User: What chemical problem does this site on the Staphylococcaceae colicin D immunity protein domain-containing protein pose for a nanobody?
Target: MEDKEMLMMIIKDYIEKKITTEIFQRYYFSIYNFYIDYDELNEFDYENFKKVSELVDFYDDNDEVEYPHFNNRKYFDEKIHEIYNNLLY
Starting nanobody: QVQLAESGGGLVQAGGSLRLSCAASGRTSDLDAEGWFRQAPGKERDFVAGISVSGRITYYADSVKGRFTITRDNYKNTLYLQMDSLKPEDTAVYYCKGLVEDYSVNSAYSVWGQGTLVTVSS

A model of the two together, with the target as the first chain:
């Protein structure tokens, strides 16, 4: 399975609620950072997958220190969905 | 350019502990997520543990969960692997790996250390 397809599948599984947020964060972190060949990604795809990586890294449900509106579950889900749609091209 | 160098390997009896270090040098501001891999004799290099840039996410291979702990000291630019309750099957060359951002082409690449040998005797 190509690296882009693998990352897209993980994101899609989260969007469709086949995996929990915690499982999504851990799987995406592992695959994105340790199991893909970045030479296989164009600049647009890399930029979008990196945005997902940043969202995954900094999202925390129990986050009194990071309680701006950008770190709630609704915002997280909306951004993941937006990025997924960008990557469908 | 980023360079990684492992240390802390050695011979230890089963049930014992070791702490591996991975010192990063060079343009370490470009260094993102880091992890540990290991390669046992006659086997492929396998994932052991990883830590995200923020340190918020850690991930472990099932075979080491509860026994190994990955940490990072951002001031020292050093990645650690604390290995407790060691077993003979943990015998391997341990490598650190880092993801390095290449902002000039909006991409990334991986760098590896040279490895450090851990031998666990029964």
């Amino acid at each position: 399975m190509e690296d882009k397809e693998m990352l897209m599948m993980i994101i899609k599984d989260y969007i469709e609620k086949k995996i929990t947020t915690e499982i999504f964060q851990r799987y995406y972190f592992s695959i994105y950072n340790f199991y893909i060949d970045y030479d296989e990604l164009n600049e647009f795809d890399y930029e979008n997958f990196k945005k997902v990586s940043e969202l995954v890294d900094f999202y925390d449900d129990n986050d009194e220190v990071e309680y701006p509106h950008f770190n709630n579950r609704k915002y997280f889900d909306e951004k993941i969905h937006e990025i997924y749609n960008n990557l469908l091209y | 350019q980023v360079q990684l160098a492992e240390s802390g390997g050695g011979l230890v009896q089963a049930g014992g502990s070791l702490r591996l270090s991975c010192a990063a040098s060079g343009r370490t501001s470009d260094l993102d997520a880091e992890g540990w891999f290991r390669q046992a004799p006659g086997k492929e290099r396998d994932f052991v543990a990883g830590i995200s840039v923020s340190g918020r996410i850690t991930y472990y291979a099932d075979s080491v969960k509860g026994r190994f702990t990955i940490t990072r000291d951002n001031y020292k630019n050093t990645l650690y692997l604390q290995m407790d309750s060691l077993k003979p099957e943990d015998t391997a060359v341990y490598y650190c790996k880092g993801l390095v951002e290449d902002y000039s082409v909006n991409s990334a690449y991986s760098v590896w250390g040279q490895g450090t040998l851990v031998t666990v005797s029964s």

Expert: The site is mostly helical and mixes aromatic rings with charged groups, many of them acidic. A binder must cover the rings without leaving buried polar groups unpartnered. All structures and binding effects here are computed, and no design has been made or tested. Mutations refer to the binder, numbered sequentially rather than by an antibody scheme.

User: The first round pairs p.Arg56His with p.Tyr103Trp. In CDR2, Arg56 touches target Phe58, hydrogen-bonds to Asp57's backbone and salt-bridges to Asp60. In CDR3, Tyr103 grazes target Lys50. Would this be a step backward?

Expert: Yes, predicted binding worsens, and the binder cannot be placed reliably. Histidine lacks arginine's reach and dependable charge, while tryptophan adds bulk, so either could be responsible.

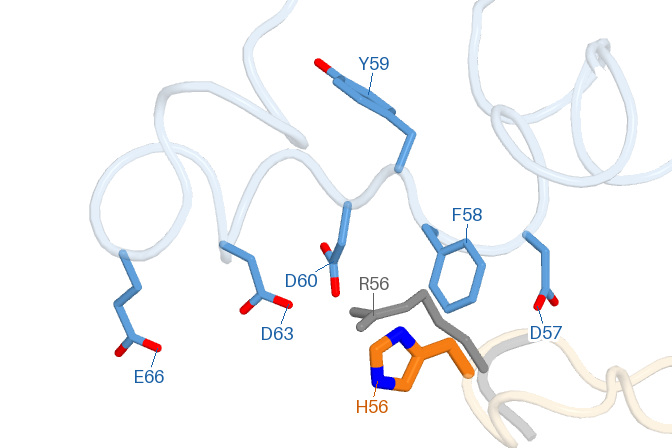
The p.Arg56His site near target Asp57, Phe58 and Asp60, with the old side chain gray, the new one orange and target residues blue. Here and below, any dashes link polar atoms that lie close in one sampled model; the description keeps to bonds found in a majority of the models.

User: I'm thinking about p.Val105Arg in CDR3, where valine just brushes target Glu43. Worth it?

Expert: Probably, yes. A gain in binding is predicted, making this the current lead. Arg105 forms a salt bridge with target Asp39, and binder Leu99 gains contact with target Tyr32. A long, positive side chain seems to suit this acidic patch.

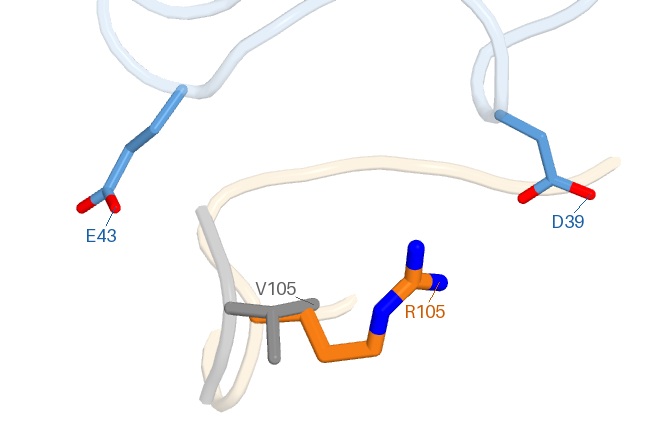
The p.Val105Arg site with target Asp39 and Glu43.

User: What's the binding outcome of p.Leu99Tyr with p.Ser107Arg, both in CDR3? Leu99 rests against target Tyr32, Asn33 and Tyr38, and Ser107's backbone hydrogen-bonds to target Tyr46.

Expert: A large predicted reduction, with no dependable binding arrangement. Both side chains grow and may crowd the interface, but this round cannot separate their effects.

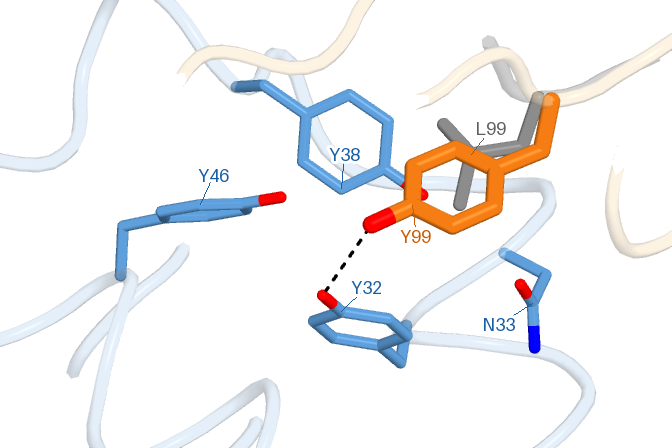
The p.Leu99Tyr site with target Tyr32, Asn33, Tyr38 and Tyr46.

User: Does p.Ser107Arg alone, at that backbone contact with target Tyr46, sacrifice binding strength?

Expert: Yes, predicted strength falls, though less than with the pair. The binder's placement is again uncertain, so no contact explains it. Arginine may be hard to accommodate in this version of the loop.

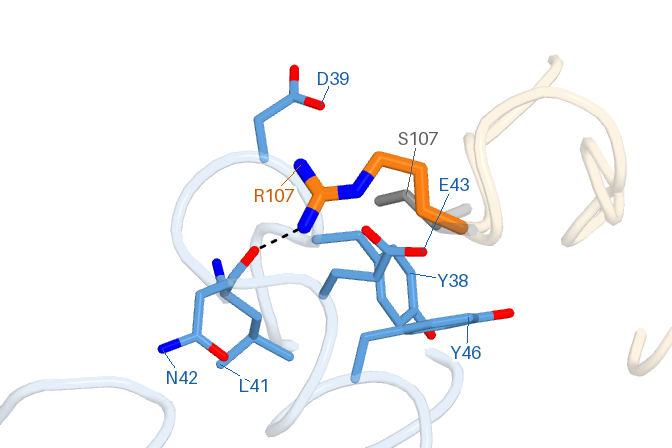
The p.Ser107Arg site with target Tyr38, Asp39, Glu43 and Tyr46.

User: What's your best estimate for p.Arg105Ser with p.Ser107Ala? Those residues currently engage target Asp39 and Tyr46, respectively.

Expert: Binding weakens sharply, by this estimate, and no trustworthy complex emerges. Serine cannot keep the Asp39 salt bridge, a plausible cost, although losing the hydroxyl at 107 may also matter.

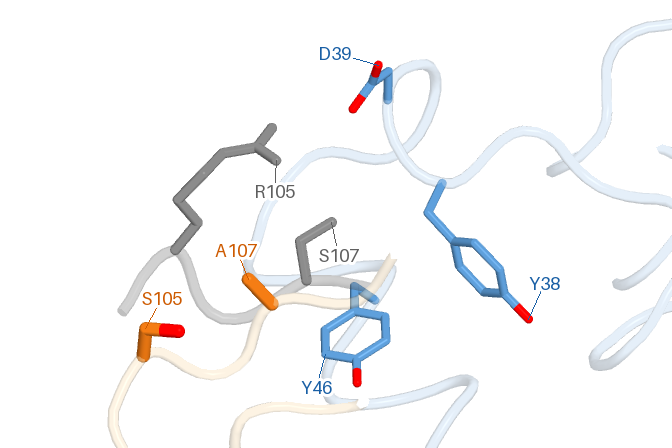
The p.Ser107Ala and p.Arg105Ser sites with target Tyr38, Asp39 and Tyr46.

User: In the current lead, Thr58 of CDR2 has no consistent target contact. Would a p.Thr58Ile variant lose grip?

Expert: No, its grip is predicted to tighten, and it becomes the current lead. Ile58 makes no consistent contact either. Binder Asn106 gains a hydrogen bond to target Glu43's backbone, while binder Arg56 loses a salt bridge with target Asp63. The contacts don't explain the gain, which may be indirect.

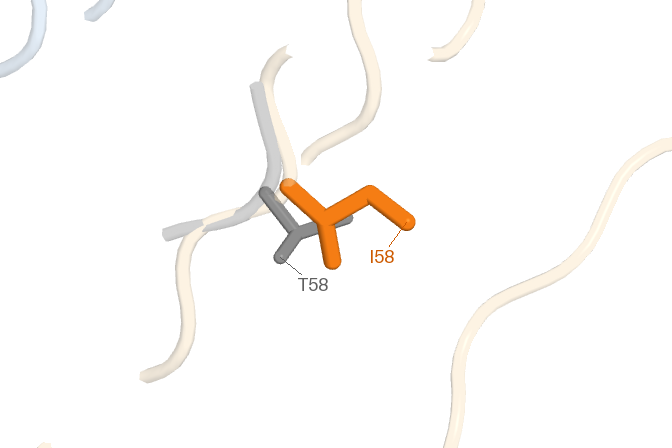
The p.Thr58Ile site, with no target residue near enough to draw.

User: Would p.Leu99Tyr by itself be a step backward? Leucine still sits against target Tyr32, Asn33 and Tyr38.

Expert: Yes, modelled binding worsens greatly, with no reliable placement. Here the tyrosine alone is responsible. Its rigid, hydroxyl-tipped ring probably fits this aromatic cluster less well than leucine does.

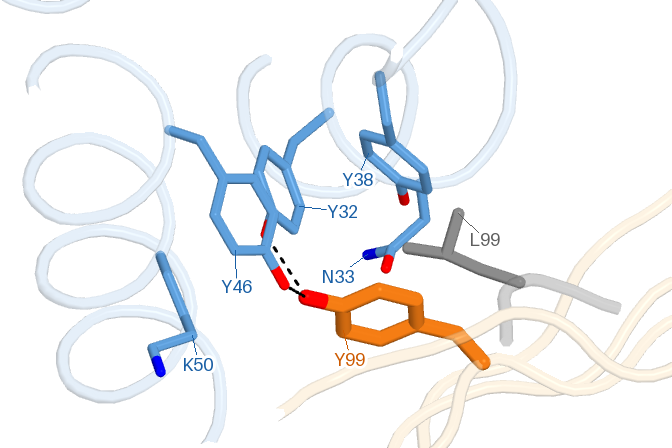
The p.Leu99Tyr site with target Tyr32, Asn33, Tyr38, Tyr46 and Lys50.

User: Is p.Leu99Tyr, at that same cluster, worth trying with p.Val53Ser? In CDR2, Val53's backbone hydrogen-bonds to target Asp57.

Expert: Probably not; binding is predicted to fall steeply, and the complex stays ill-defined. Tyr99 alone already does that, so this says little about Ser53.

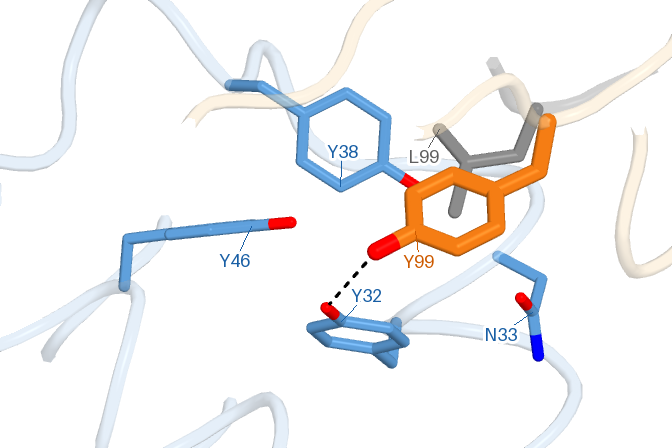
The p.Leu99Tyr site with target Tyr32, Asn33, Tyr38 and Tyr46.

User: What's the outcome of p.Asp32Gly with p.Ser107Arg? Asp32, in CDR1, has no lasting target contact. Ser107 hydrogen-bonds to target Tyr38's backbone and, through its own backbone, to target Tyr46.

Expert: A predicted improvement, and both mutations enter the current lead. Gly32 makes no lasting contact, while Arg107 takes over the salt bridge to target Asp39 from Arg105. Binder Glu101 gains hydrogen bonds to target Tyr32 and Tyr46, and binder Tyr103 gains one to target Lys50. Binder Asn106 loses its bond to target Glu43.

Arg107 was unfavorable earlier, so its effect may depend on Gly32 or Ile58. Glycine removes a negative charge and adds flexibility, perhaps letting the loops settle differently, but neither mutation can take sole credit.

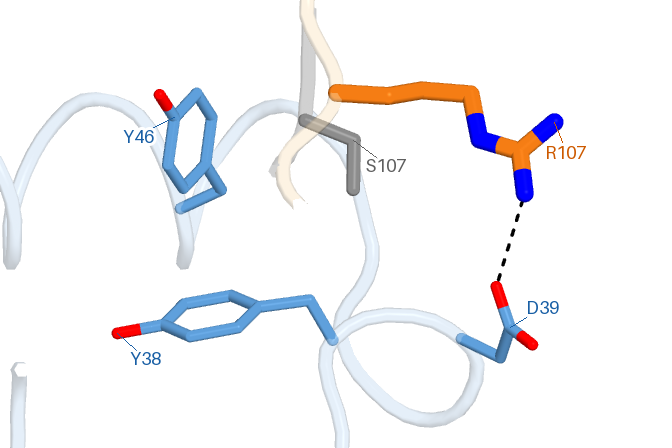
The p.Ser107Arg site with target Tyr38, Asp39 and Tyr46.

User: Does p.Arg56Leu with p.Leu99Val sacrifice strength? Arg56 now touches target Phe58 and salt-bridges to Asp60 and Asp63, while Leu99 meets target Tyr32, Asn33 and Tyr38.

Expert: Yes, computed strength drops. Leu56 keeps the Phe58 contact but cannot form salt bridges, and the shorter Val99 no longer reaches Tyr32. The new hydrogen bonds from binder Glu101 and Tyr103 also vanish, despite added contacts from binder Arg107 and Ala108 to target Tyr46. Lost charge and lost reach could both contribute.

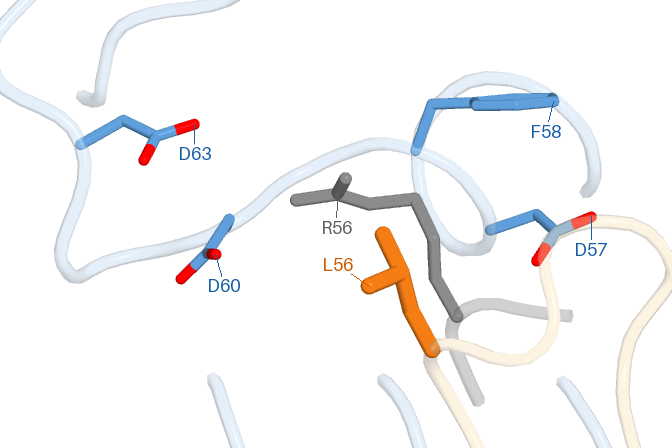
The p.Arg56Leu site with target Asp57, Phe58, Asp60 and Asp63.

User: Does p.Leu99Tyr strengthen, weaken or preserve binding in the current lead, where leucine keeps those same neighbors?

Expert: It weakens binding, by this estimate. This time the complex is defined: Tyr99 lies against target Tyr32 and Tyr38 and hydrogen-bonds to Tyr32 and Tyr46. However, it leaves Asn33, binder Glu101 loses its bond to Tyr32, and binder Tyr103 lets go of target Lys50. The ring seems to gain its contacts at its neighbors' expense.

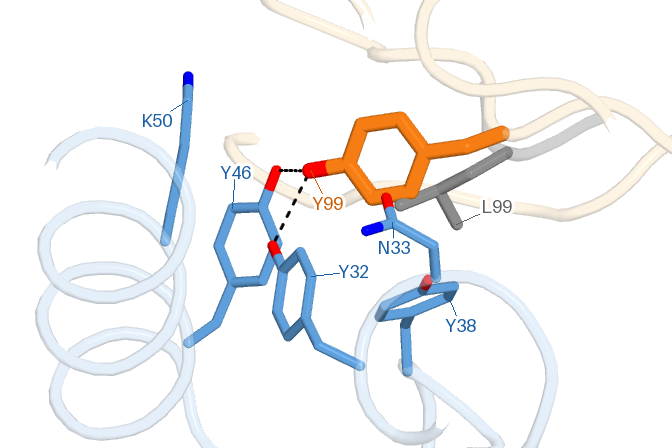
The p.Leu99Tyr site with target Tyr32, Asn33, Tyr38, Tyr46 and Lys50.

User: Glu101 in CDR3 hydrogen-bonds to target Tyr32 and Tyr46 and salt-bridges to Lys50. Would a p.Glu101Tyr variant lose grip?

Expert: Yes, its predicted grip loosens greatly. Tyr101 merely leans on Lys50, and binder Tyr103 loses its hold on that lysine. A carboxylate can accept bonds from both tyrosine hydroxyls while pairing with the positive charge, which a neutral ring apparently cannot replace.

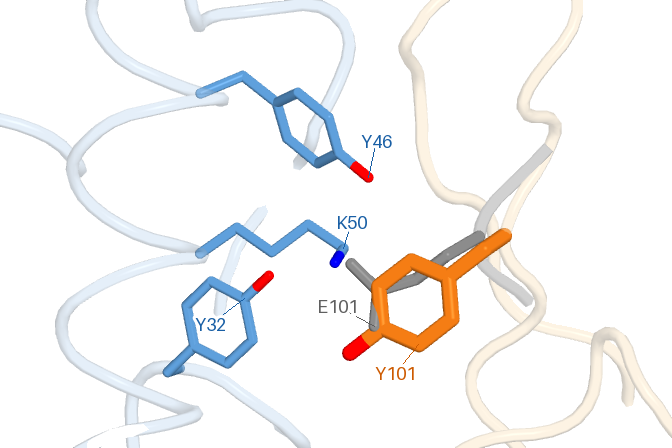
The p.Glu101Tyr site with target Tyr32, Tyr46 and Lys50.

User: Would p.Val53Ser with p.Tyr59Ser, both in CDR2, be a step backward? Val53 now only skims target Asp57, and Tyr59 lies against target Arg26.

Expert: No, a predicted step forward, and both join the current lead. Ser53 still skims Asp57, and Ser59 lightly touches target Arg26 and Phe29. No strong new contact explains the gain. Smaller polar side chains may let CDR2 sit more comfortably, but neither is tried alone.

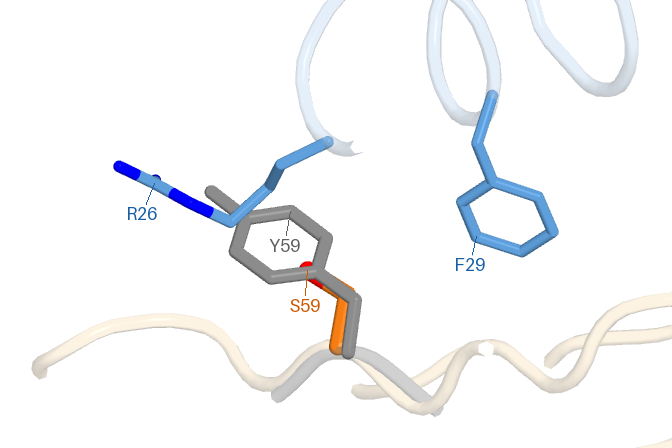
The p.Tyr59Ser site with target Arg26 and Phe29.

User: I'm considering p.Ala108Leu in CDR3, where alanine nestles against target Tyr38 and Tyr46. Worth it?

Expert: Probably not; binding is predicted to fall. Leu108 contacts target Tyr32 and Tyr38, and its backbone bonds to Tyr46. But binder Leu99 loses target Tyr32, binder Lys97 loses its hydrogen bond to target Phe34's backbone, and binder Arg56 leaves target Phe58. Binder Lys65 also nears the like-charged target Arg26. The extra bulk probably shifts the whole binder.

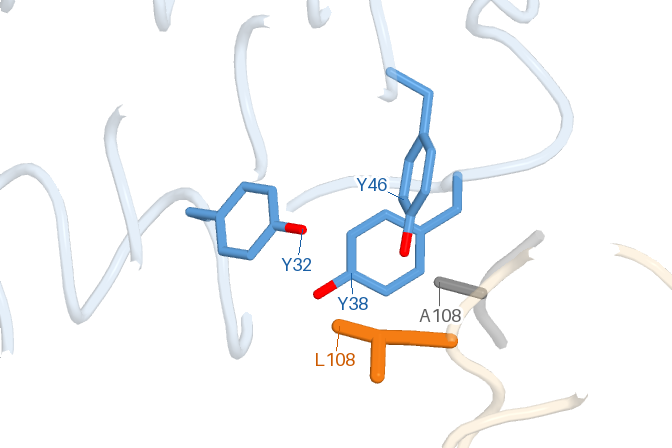
The p.Ala108Leu site with target Tyr32, Tyr38 and Tyr46.

User: What's the outcome of p.Ala108Phe, replacing that same methyl group beside target Tyr38 and Tyr46?

Expert: A large predicted reduction. Phe108 reaches target Tyr38 and Lys50 and makes a backbone bond to Tyr46. Despite gains elsewhere, binder Arg56, Lys97 and Leu99 lose the same contacts as with leucine. The bigger side chain costs more, suggesting that space is tight.

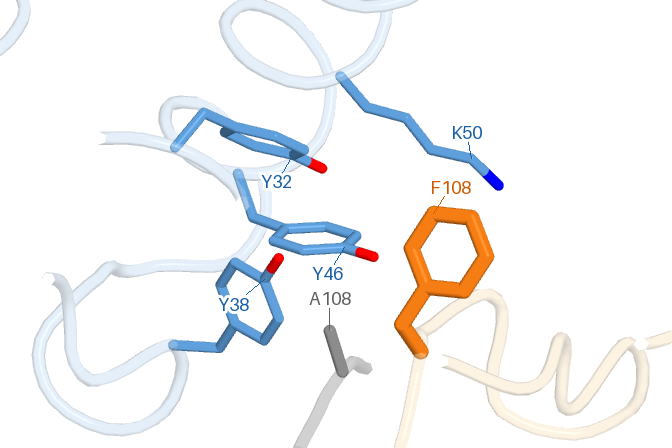
The p.Ala108Phe site with target Tyr32, Tyr38, Tyr46 and Lys50.

User: Does p.Ser52Asp with p.Asn106Tyr sacrifice strength? In CDR2, Ser52 touches target Phe29 and hydrogen-bonds to Asp57. In CDR3, Asn106 lies along target Tyr46 and Glu47, hydrogen-bonding to the latter.

Expert: Yes, predicted strength falls heavily, and the binder finds no convincing position. Asp52 would put a negative charge beside target Asp57, and Tyr106 may be too bulky. Their shares of the loss are unknown.

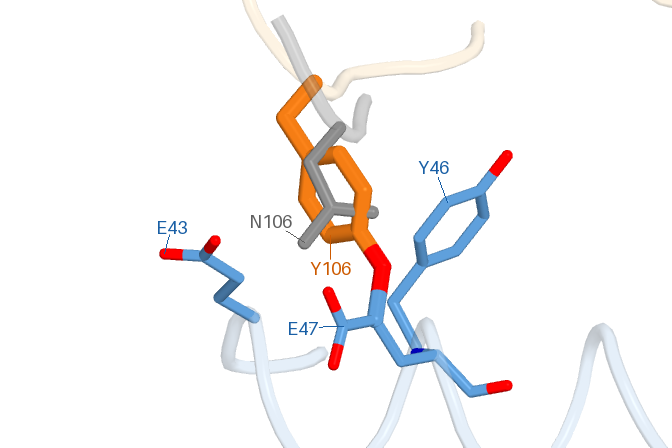
The p.Asn106Tyr site with target Glu43, Tyr46 and Glu47.

User: What's your best estimate for p.Ile57Tyr with p.Ala108Pro? In CDR2, Ile57 covers target Phe29 and Val56, while Ala108 meets target Tyr38 and Tyr46.

Expert: Binding weakens, by this estimate. Tyr57 gives up Val56, touches target Gln25, Phe29 and Asp57, and hydrogen-bonds to Arg26's backbone. Pro108 keeps alanine's partners. CDR2 gains other contacts, but binder Leu99 loses target Tyr32, and binder Glu101 loses its bonds to target Tyr32 and Tyr46. Either the larger ring or proline's rigid backbone could unsettle CDR3.

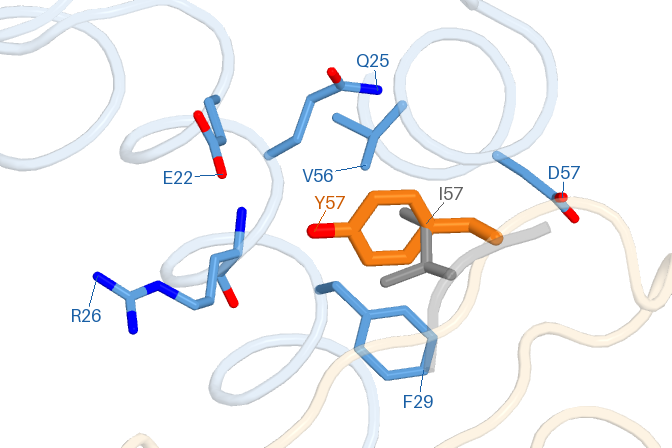
The p.Ile57Tyr site with target Gln25, Arg26, Phe29, Val56 and Asp57.

User: Which design comes out best overall?

Expert: The current lead, carrying p.Asp32Gly, p.Val53Ser, p.Thr58Ile, p.Tyr59Ser, p.Val105Arg and p.Ser107Arg. It is predicted to bind far better than the starting nanobody, with moderate confidence in the interface.
Final sequence: QVQLAESGGGLVQAGGSLRLSCAASGRTSDLGAEGWFRQAPGKERDFVAGISSSGRIISYADSVKGRFTITRDNYKNTLYLQMDSLKPEDTAVYYCKGLVEDYSRNRAYSVWGQGTLVTVSS

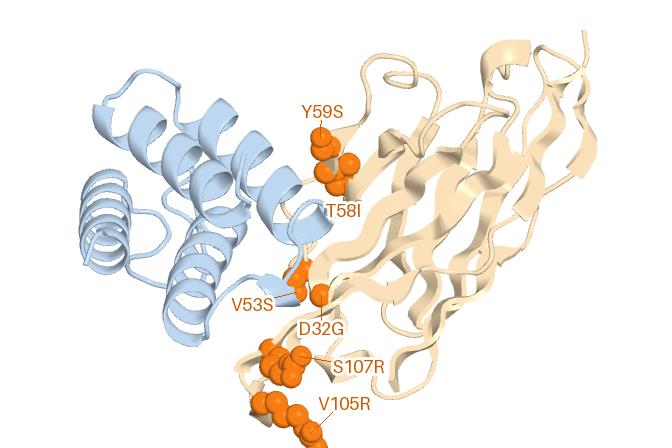
The whole final complex, with the target pale blue, the binder pale orange and side chains that differ from the start as orange spheres.

User: So what does this target want from a binder?

Expert: In CDR3, the predictions favor a medium aliphatic residue at 99 and a small one at 108 against the target's tyrosines, plus a carboxylate at 101 linking target Tyr32, Tyr46 and Lys50. Binder Tyr103 and Asn106 add hydrogen bonds to target Lys50 and Glu47. Arginine near target Asp39 features in two gains, although neither Arg105 nor Arg107 holds that salt bridge in the final model.

In CDR2, the favored design keeps small hydroxyl side chains at 52 and 54 for target Asp57, a positive charge at 56 for target Asp60, and isoleucine at 57 over target Phe29 and Val56. Binder Phe37, Phe47 and Lys97 engage target Phe34, and binder Ala33 meets target Asn33, though these positions are never varied.

The predictions argue against tyrosine at binder positions 99 and 101, bulk at 108 and, less certainly, removing the charge at 56 or adding an acid at 52. They favor preserving the CDR3 network around the target's tyrosines over adding contacts that disturb it.